Designing a minibinder against a GNAT family N-acetyltransferase

The surface that our binder covered was a patchwork of helices and loops, where aromatic side chains and accessible backbone lay among charged residues. It belonged to a GNAT family N-acetyltransferase from the Terrabacteria group.

The target sequence: MELVVKPFGDLTPWELYELLRLRVDVFVVEQNCPYPELDGRDPEALHVFLREGDRVLACLRVLPPGTAFPEAALGRVVTRDRGRGLGRRILDAGIQAARERLGAEALTIEAQTYAKGFYEAAGFRQVSQEFLEDGIPHILMRLELGAVPHKEADLCGM

The starting binder, 75 residues long: SEEERLERELAEEHEDLMDELFPAAKAGDEEAEEFEERIDRAIEKAGGNERWKEFFKELKKEFQLRRAQAKAAAQ

Folding the sequences together gives this model.
Amino acid sequence: MELVVKPFGDLTPWELYELLRLRVDVFVVEQNCPYPELDGRDPEALHVFLREGDRVLACLRVLPPGTAFPEAALGRVVTRDRGRGLGRRILDAGIQAARERLGAEALTIEAQTYAKGFYEAAGFRQVSQEFLEDGIPHILMRLELGAVPHKEADLCGM
Amino acid sequence: SEEERLERELAEEHEDLMDELFPAAKAGDEEAEEFEERIDRAIEKAGGNERWKEFFKELKKEFQLRRAQAKAAAQ
């Protein structure tokens, strides 16, 4: 199983197709989510996925700071194979990619409320009241990443 | 510690339940009832950990909503 981290412009057509196929299979077909899956944001995103050969097993996207929120934003967290730990593995990889590739000091997500425990286990905390988006309950959640690597961080120690 | 071990087990069960929620909501009545019982057992396992109880209760609420939607769509 291979972890891949690419900005949109570096995705091959096959990688893009397989990412979108996974997201459609789960969000649209399985979950019947009524909102547009392709929302115009994928070109701005860093794409993070786990694959075996050409088959994408889990993915998410990270939007840079200042696009959807002042912080970087995670979204489209999805797995194909229901198995122990793929969701947490892709989430942890997305957090690391946001830190390392985007220099993010914090992450914000719009999480469906039912998934609050999953994100809290990774250190996110709820920062808004519940709201409806296209009839589906959501909350904003935030994870502080700190300032690394950075001149001030270096002066304060490791 | 035993508390840290329990929280890891609860987090793993929560992720497993999340992964299975939507297919279980569309399943037959027996399978859907068994899934809801799994959520109830996770709530009991959380015991005095009110935070994890609430997380599992949110899963149960979502499951019940999706189950009702699946039954309505089948009519």
């Amino acid at each position: 199983m291979e972890l891949v981290v690419k900005p949109f412009g570096d995705l091959t057509p096959w990688e893009l197709y397989e990412l979108l196929r996974l997201r459609v299979d789960v969000f649209v077909v399985e979950q019947n989510c009524p909102y547009p899956e392709l929302d115009g944001r994928d070109p701005e995103a860093l794409h993070v996925f786990l694959r075996e050969g050409d088959r994408v097993l889990a993915c998410l996207r990270v939007l840079p700071p200042g696009t959807a929120f002042p912080e970087a934003a995670l979204g489209r967290v999805v797995t194909r194979d229901r198995g122990r730990g793929l969701g947490r593995r892709i989430l942890d990889a997305g957090i690391q990619a946001a830190r390392e590739r985007l220099g993010a000091e914090a992450l914000t997500i719009e999480a469906q409320t039912y998934a609050k425990g999953f994100y809290e286990a990774a250190g996110f905390r709820q920062v808004s009241q519940e709201f409806l988006e296209d009839g589906i309950p959501h909350i904003l959640m935030r994870l502080e990443l700190g300032a690394v690597p950075h001149k001030e961080a270096d002066l304060c120690g490791m | 510690s035993e508390e840290e071990r329990l929280e890891r087990e609860l987090a793993e069960e929560h992720e497993d339940l999340m992964d299975e929620l939507f297919p279980a909501a569309k399943a037959g009545d027996e399978e859907a009832e068994e899934f809801e019982e799994r959520i109830d057992r996770a709530i009991e396992k959380a015991g005095g950990n009110e935070r994890w109880k609430e997380f599992f209760k949110e899963l149960k609420k979502e499951f019940q909503l999706r189950r009702a939607q699946a039954k309505a769509a089948a009519q």

All structures and effects described here came from computation, and none from experiment.

The binder met the target with its first and third helices. On the first, His14 and Met18 lay against the target's Phe118, Glu15 and Asp19 reached toward the stretch from Arg82 to Arg88, and Phe22, Pro23 and Lys26 gathered around the target's Glu30. The third helix ran along target residues Thr113 to Ala121. Each step introduced mutations into the best design so far, which I will call the parent sequence.

Step 1. Leu59Trp, in the third helix, had a predicted effect that was strongly unfavorable for binding. Leucine had rested against the target's Tyr114. Tryptophan made a hydrogen bond to that residue's backbone instead, while the binder's Glu62 lost its contact with Tyr114 and its Arg66 lost a hydrogen bond to the backbone of target Gln31. The indole was probably too bulky to fit without disturbing its neighbors, and leucine stayed.

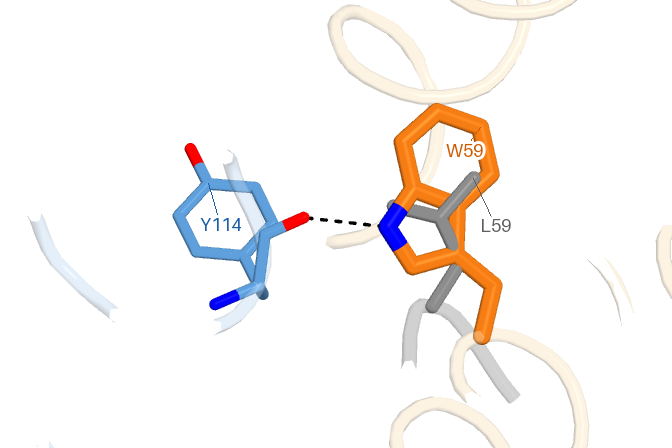
Leu59Trp beside target Tyr114, with the old side chain in gray, the new one in orange and the target in blue. Dashes in these pictures mark polar contacts in a single prediction; only those that persist from model to model count as bonds in the text.

Step 2. The variant carrying both Asp40Glu and Phe55Tyr was predicted to be beneficial. Position 40, in the second helix, had no lasting contact with the target in either form. At position 55, in the third, the ring still lay across target Lys116, Gly117 and Glu120, and its new hydroxyl formed a hydrogen bond to Glu120, although the binder's Arg51 lost its salt bridge to that glutamate. The hydrogen bond was a plausible source of the gain, but neither mutation was tested alone. Both entered the parent sequence.

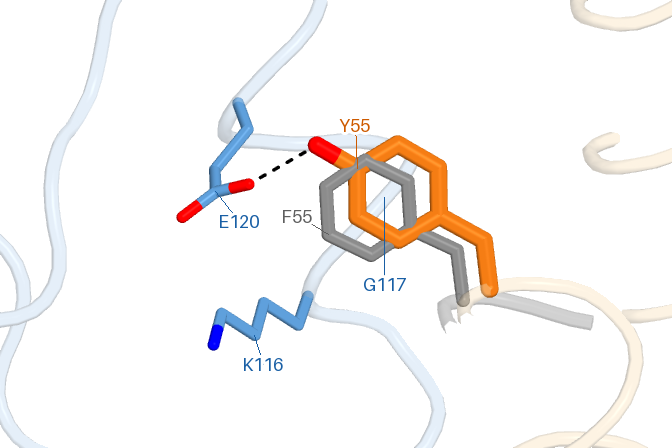
Phe55Tyr with target Lys116, Gly117 and Glu120.

Step 3. With Phe22Ala, in the first helix, the modelled interface was far worse than that of the parent sequence. Phenylalanine had spanned target Glu30, Gln31 and Tyr114, whereas alanine reached only Gln31. The binder's Leu21 picked up a contact with Tyr114, and its Arg66 switched hydrogen-bond partners from target Gln31 to Gln112. Apparently neither made up for a ring that bridged two segments of the target, and the mutation was dropped.

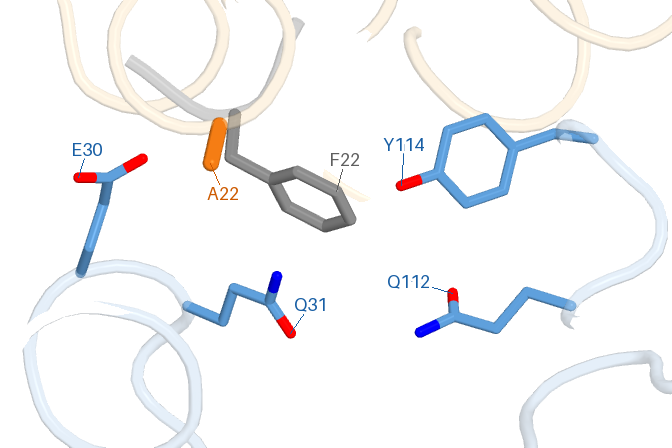
Phe22Ala with target Glu30, Gln31, Gln112 and Tyr114.

Step 4. The computed effect of Glu62Phe, in the third helix, was about neutral for binding. Glutamate had already leaned on the target's Tyr114, and phenylalanine kept that contact while adding target Ile136. The extra nonpolar contact brought no clear benefit, so the parent sequence kept its glutamate.

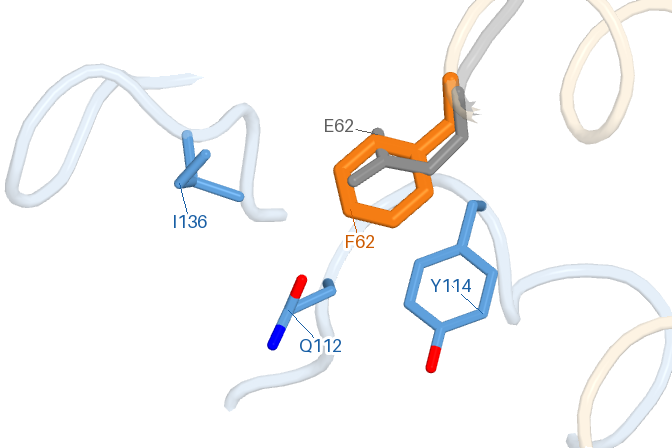
Glu62Phe with target Gln112, Tyr114 and Ile136.

Step 5. For Phe22Tyr, the computed verdict was detrimental. The ring held on to target Gln31 and Tyr114 and gained a hydrogen bond to Gln112, but it left Glu30, and the binder's Arg66 lost its bond to the Gln31 backbone. Accommodating the hydroxyl may have pulled the ring out of its better position. Phenylalanine was retained.

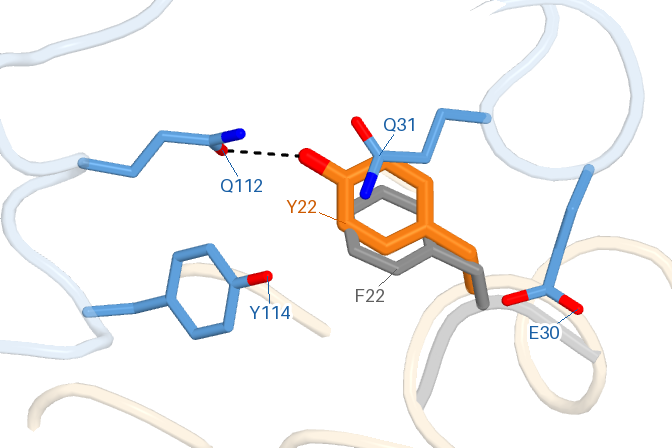
Phe22Tyr with target Glu30, Gln31, Gln112 and Tyr114.

Step 6. Phe22Asn was expected to bind far less well than the parent sequence. Of the ring's target partners, asparagine kept only Glu30. The binder's Leu21 gained a contact with target Tyr114 and its Arg66 a hydrogen bond to Gln112, but its His14 came away from target Gly117 and Phe118, and its Glu15 from Phe118. A small polar residue here seemed to unsettle the helix two turns away, and it was discarded.

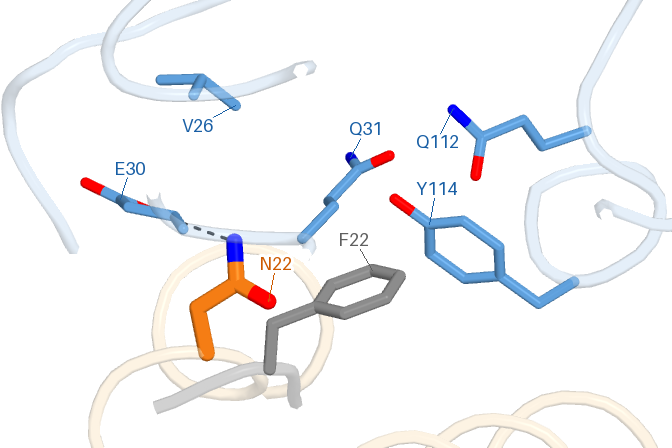
Phe22Asn with target Val26, Glu30, Gln31, Gln112 and Tyr114.

Step 7. Glu58His, in the third helix, was predicted to be unfavorable for binding. Glutamate had only grazed target Thr113 and Tyr114, and histidine settled against both. The contacts did not explain why closer packing fared worse. Glutamate stayed.

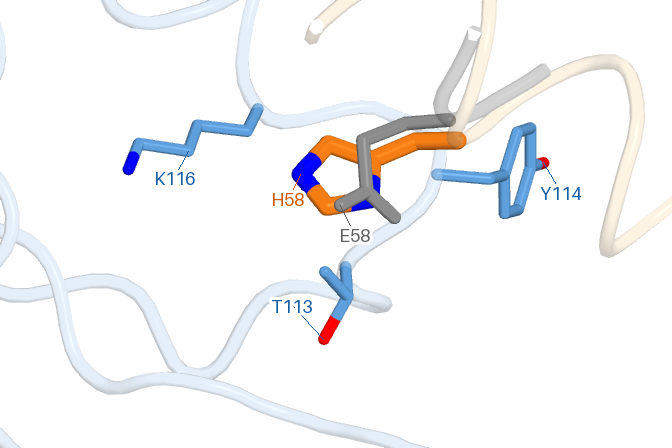
Glu58His with target Thr113, Tyr114 and Lys116.

Step 8. The prediction for Glu20Asp, in the first helix, was that it was inconsequential. Glutamate had made only glancing contact with the target's Arg82, while the shorter aspartate formed a salt bridge with it. Charge pairs at a surface often gain little because water already solvates both partners, which may have been the case here. The mutation was not kept.

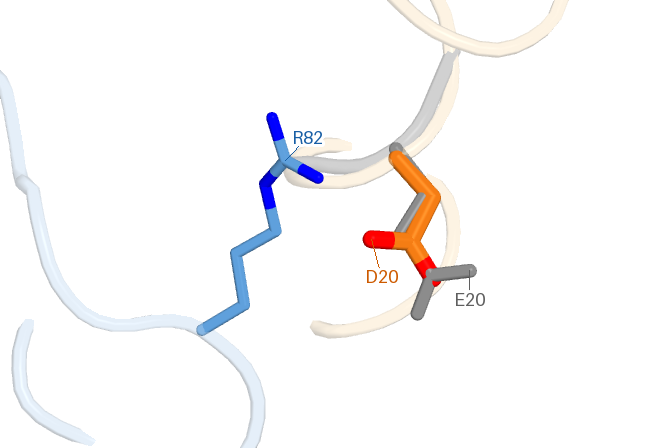
Glu20Asp with target Arg82.

Step 9. With His14Phe, in the first helix, the modelled interface was better than that of the parent sequence. Histidine had lain against target Gly117 and Phe118, and phenylalanine covered both and extended to Ala115. Elsewhere, the binder's Leu21 met target Tyr114, and its Arg66 released the backbone of target Gln31. A nonpolar ring probably suited this patch of small and aromatic residues better than a polar imidazole did. Phe14 was carried forward.

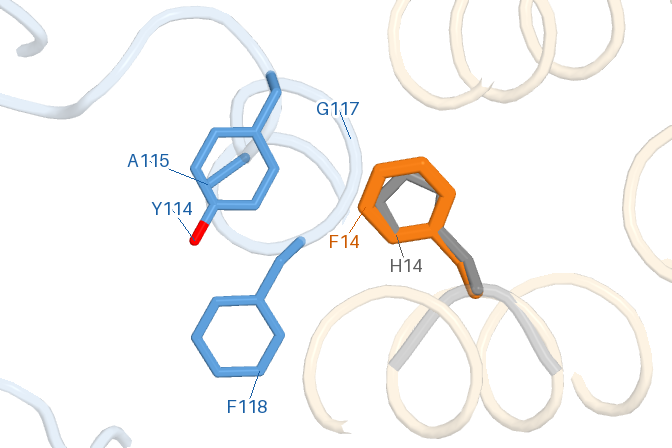
His14Phe with target Tyr114, Ala115, Gly117 and Phe118.

Step 10. Glu15Gln, at the next position, had an unfavorable effect on predicted binding. Both side chains fitted against target Gly85, Gly87 and Phe118. Glutamate, however, formed hydrogen bonds to the backbone of Gly87 and Arg88, and glutamine kept only the bond to Arg88. A carboxylate can accept hydrogen bonds on both oxygens, and its charge probably suited the backbone amides near the start of this target helix. Glu15 remained.

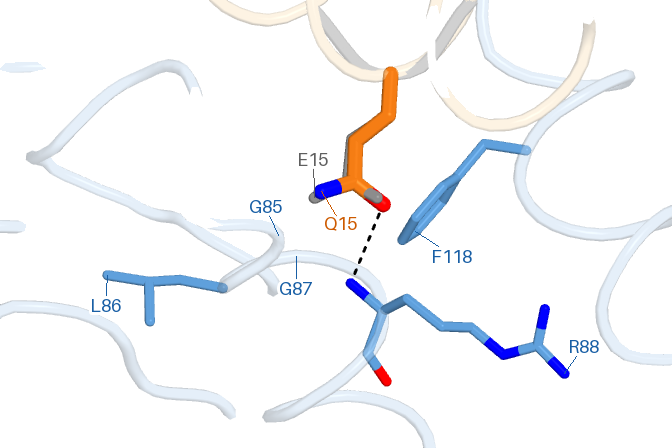
Glu15Gln with target Gly85, Leu86, Gly87, Arg88 and Phe118.

Step 11. The computed verdict on Leu59Val was severely detrimental. The shorter valine scarcely reached the target's Tyr114, and a restored bond from binder Arg66 to the backbone of target Gln31 did not compensate. Valine is also less at home in a helix. Together with the tryptophan result, this suggested a site with narrow demands on size and shape, and leucine was kept.

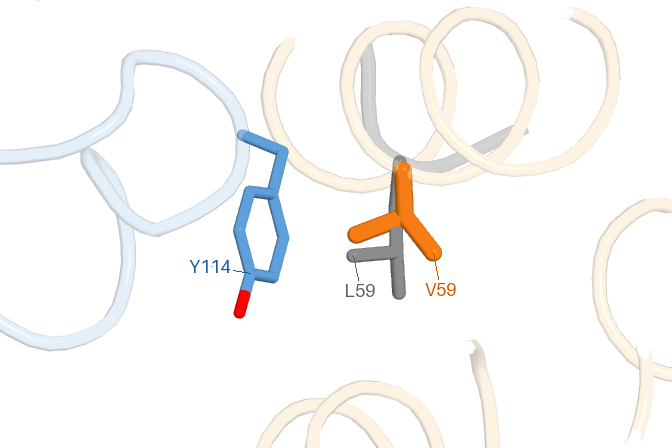
Leu59Val with target Tyr114.

Step 12. Glu34Arg and Gln64Glu together gave predicted binding about equal to that of the parent sequence. Neither position, in the second and third helices respectively, engaged the target consistently before or after, which may be why the changes in charge mattered so little. The binder's Arg66 regained the backbone of target Gln31, while its Leu21 left target Tyr114. Neither mutation was adopted.

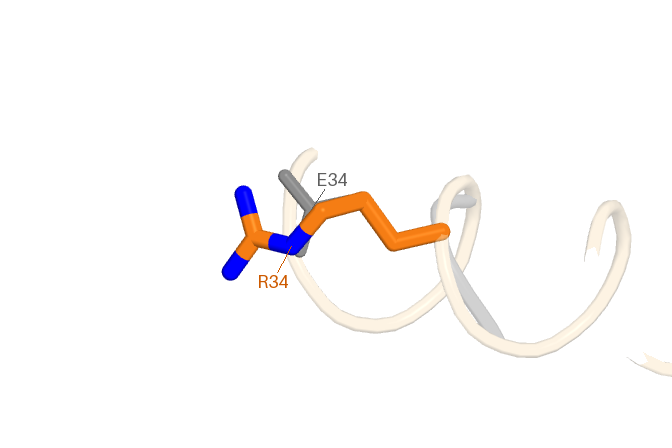
Glu34Arg, with no target residue near enough to be drawn.

Step 13. The combined effect of Arg5Glu and Phe14His, both in the first helix, was computed to be unfavorable for binding. Position 5 made no stable contact either way, and the return to histidine gave up target Ala115. Once again, binder Arg66 regained its backbone bond and Leu21 lost its packing. The result agreed with step 9, although a contribution from Arg5Glu could not be excluded. The parent sequence stood.

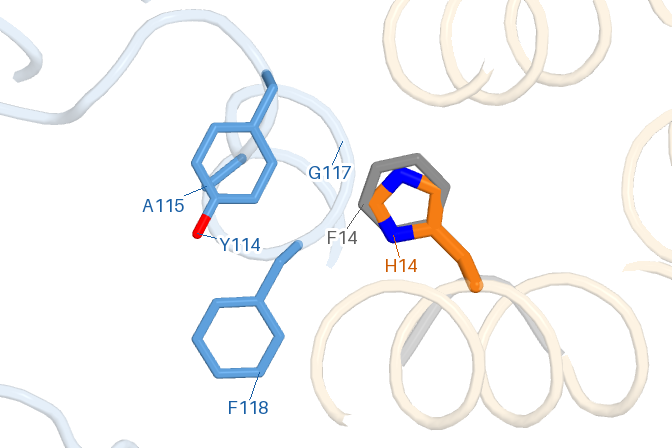
Phe14His with target Tyr114, Ala115, Gly117 and Phe118.

Step 14. The Phe22Thr variant was predicted to be detrimental. Threonine lost target Gln31 and Tyr114 and merely brushed Glu30. The binder's Pro23 also left Glu30, and its Lys26 lost a hydrogen bond to the backbone of target Val29. Loss of the bridging ring was again the likely cause, though the contacts did not explain why threonine cost less than alanine or asparagine. Phe22 stayed.

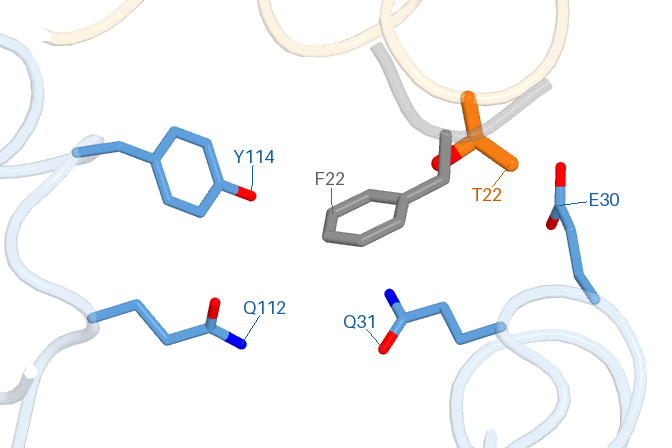
Phe22Thr with target Glu30, Gln31, Gln112 and Tyr114.

Step 15. Asp19Trp, in the first helix, was expected to bind better than the parent sequence. Aspartate had touched the target's Arg82 and made a backbone hydrogen bond with it. Tryptophan gave up that bond but spread across Val78, Thr79 and Arg82 in the target's loop. The broad indole presumably buried enough surface to outweigh both the lost bond and the departure of binder Leu21 from target Tyr114. Trp19 joined the parent sequence.

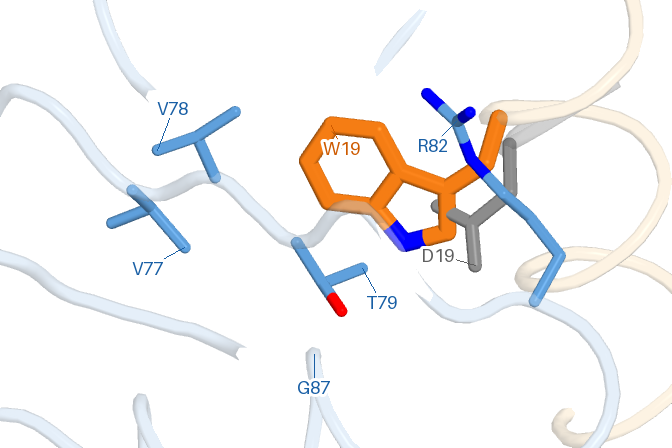
Asp19Trp with target Val77, Val78, Thr79, Arg82 and Gly87.

Step 16. Lys26Met, farther along the first helix, had a strongly unfavorable effect on predicted binding. Lysine had donated a hydrogen bond to the backbone of target Glu30. Methionine, whose side chain has no such donor, found no lasting contact. The binder's Trp19 gained target Val77 and Phe118, but its Glu15 lost its packing against Gly85 and Gly87 and its bond to the Gly87 backbone. The lysine may therefore have helped to position the whole helix, and it was retained.

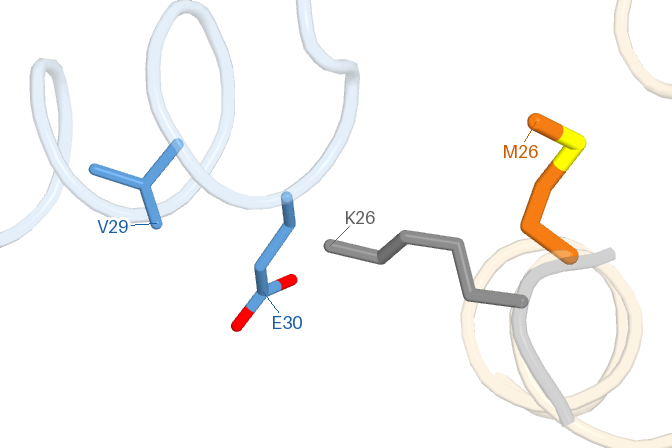
Lys26Met with target Val29 and Glu30.

The best design was thus the one from step 15, carrying His14Phe, Asp19Trp, Asp40Glu and Phe55Tyr. It was predicted to bind far better than the starting design, and its interface was modelled with confidence.

Its sequence: SEEERLERELAEEFEDLMWELFPAAKAGDEEAEEFEERIERAIEKAGGNERWKEYFKELKKEFQLRRAQAKAAAQ

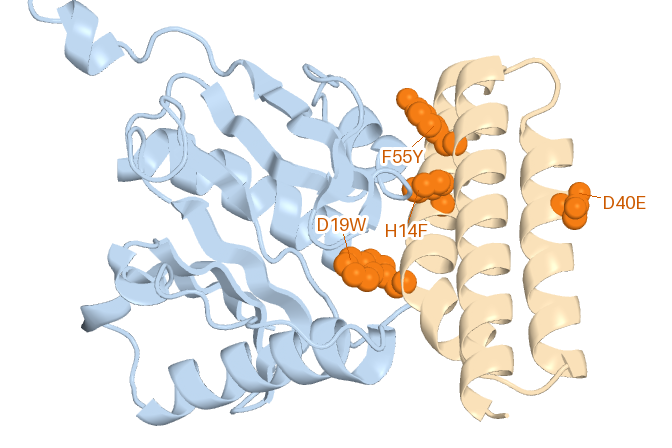
The final complex, with the target in pale blue, the binder in pale orange and the side chains that differ from the start as orange spheres.

So what did this target want from a binder? Along the first helix, the predictions favored large nonpolar side chains: Phe14 over target Ala115, Gly117 and Phe118, Trp19 against the loop from Val78 to Arg82, and Phe22 bridging Glu30 and Gln31 to Tyr114. The binder's Met18 sat among them but was never varied. They also favored charged side chains that bonded to the target's backbone, with Glu15 as an acceptor at Gly87 and Arg88, and Lys26 as a donor at Glu30. On the third helix, they favored the medium-sized Leu59 against target Tyr114 and, less certainly, Tyr55 reaching target Glu120.

The predictions argued against replacing the binder's Phe22 with a smaller residue or even tyrosine, against enlarging or shortening Leu59, against histidine at position 58, and against giving up the backbone bonds of Glu15 and Lys26. Added contacts at binder positions 20 and 62 made little difference to predicted binding, so a new contact alone was no reason to expect a better design.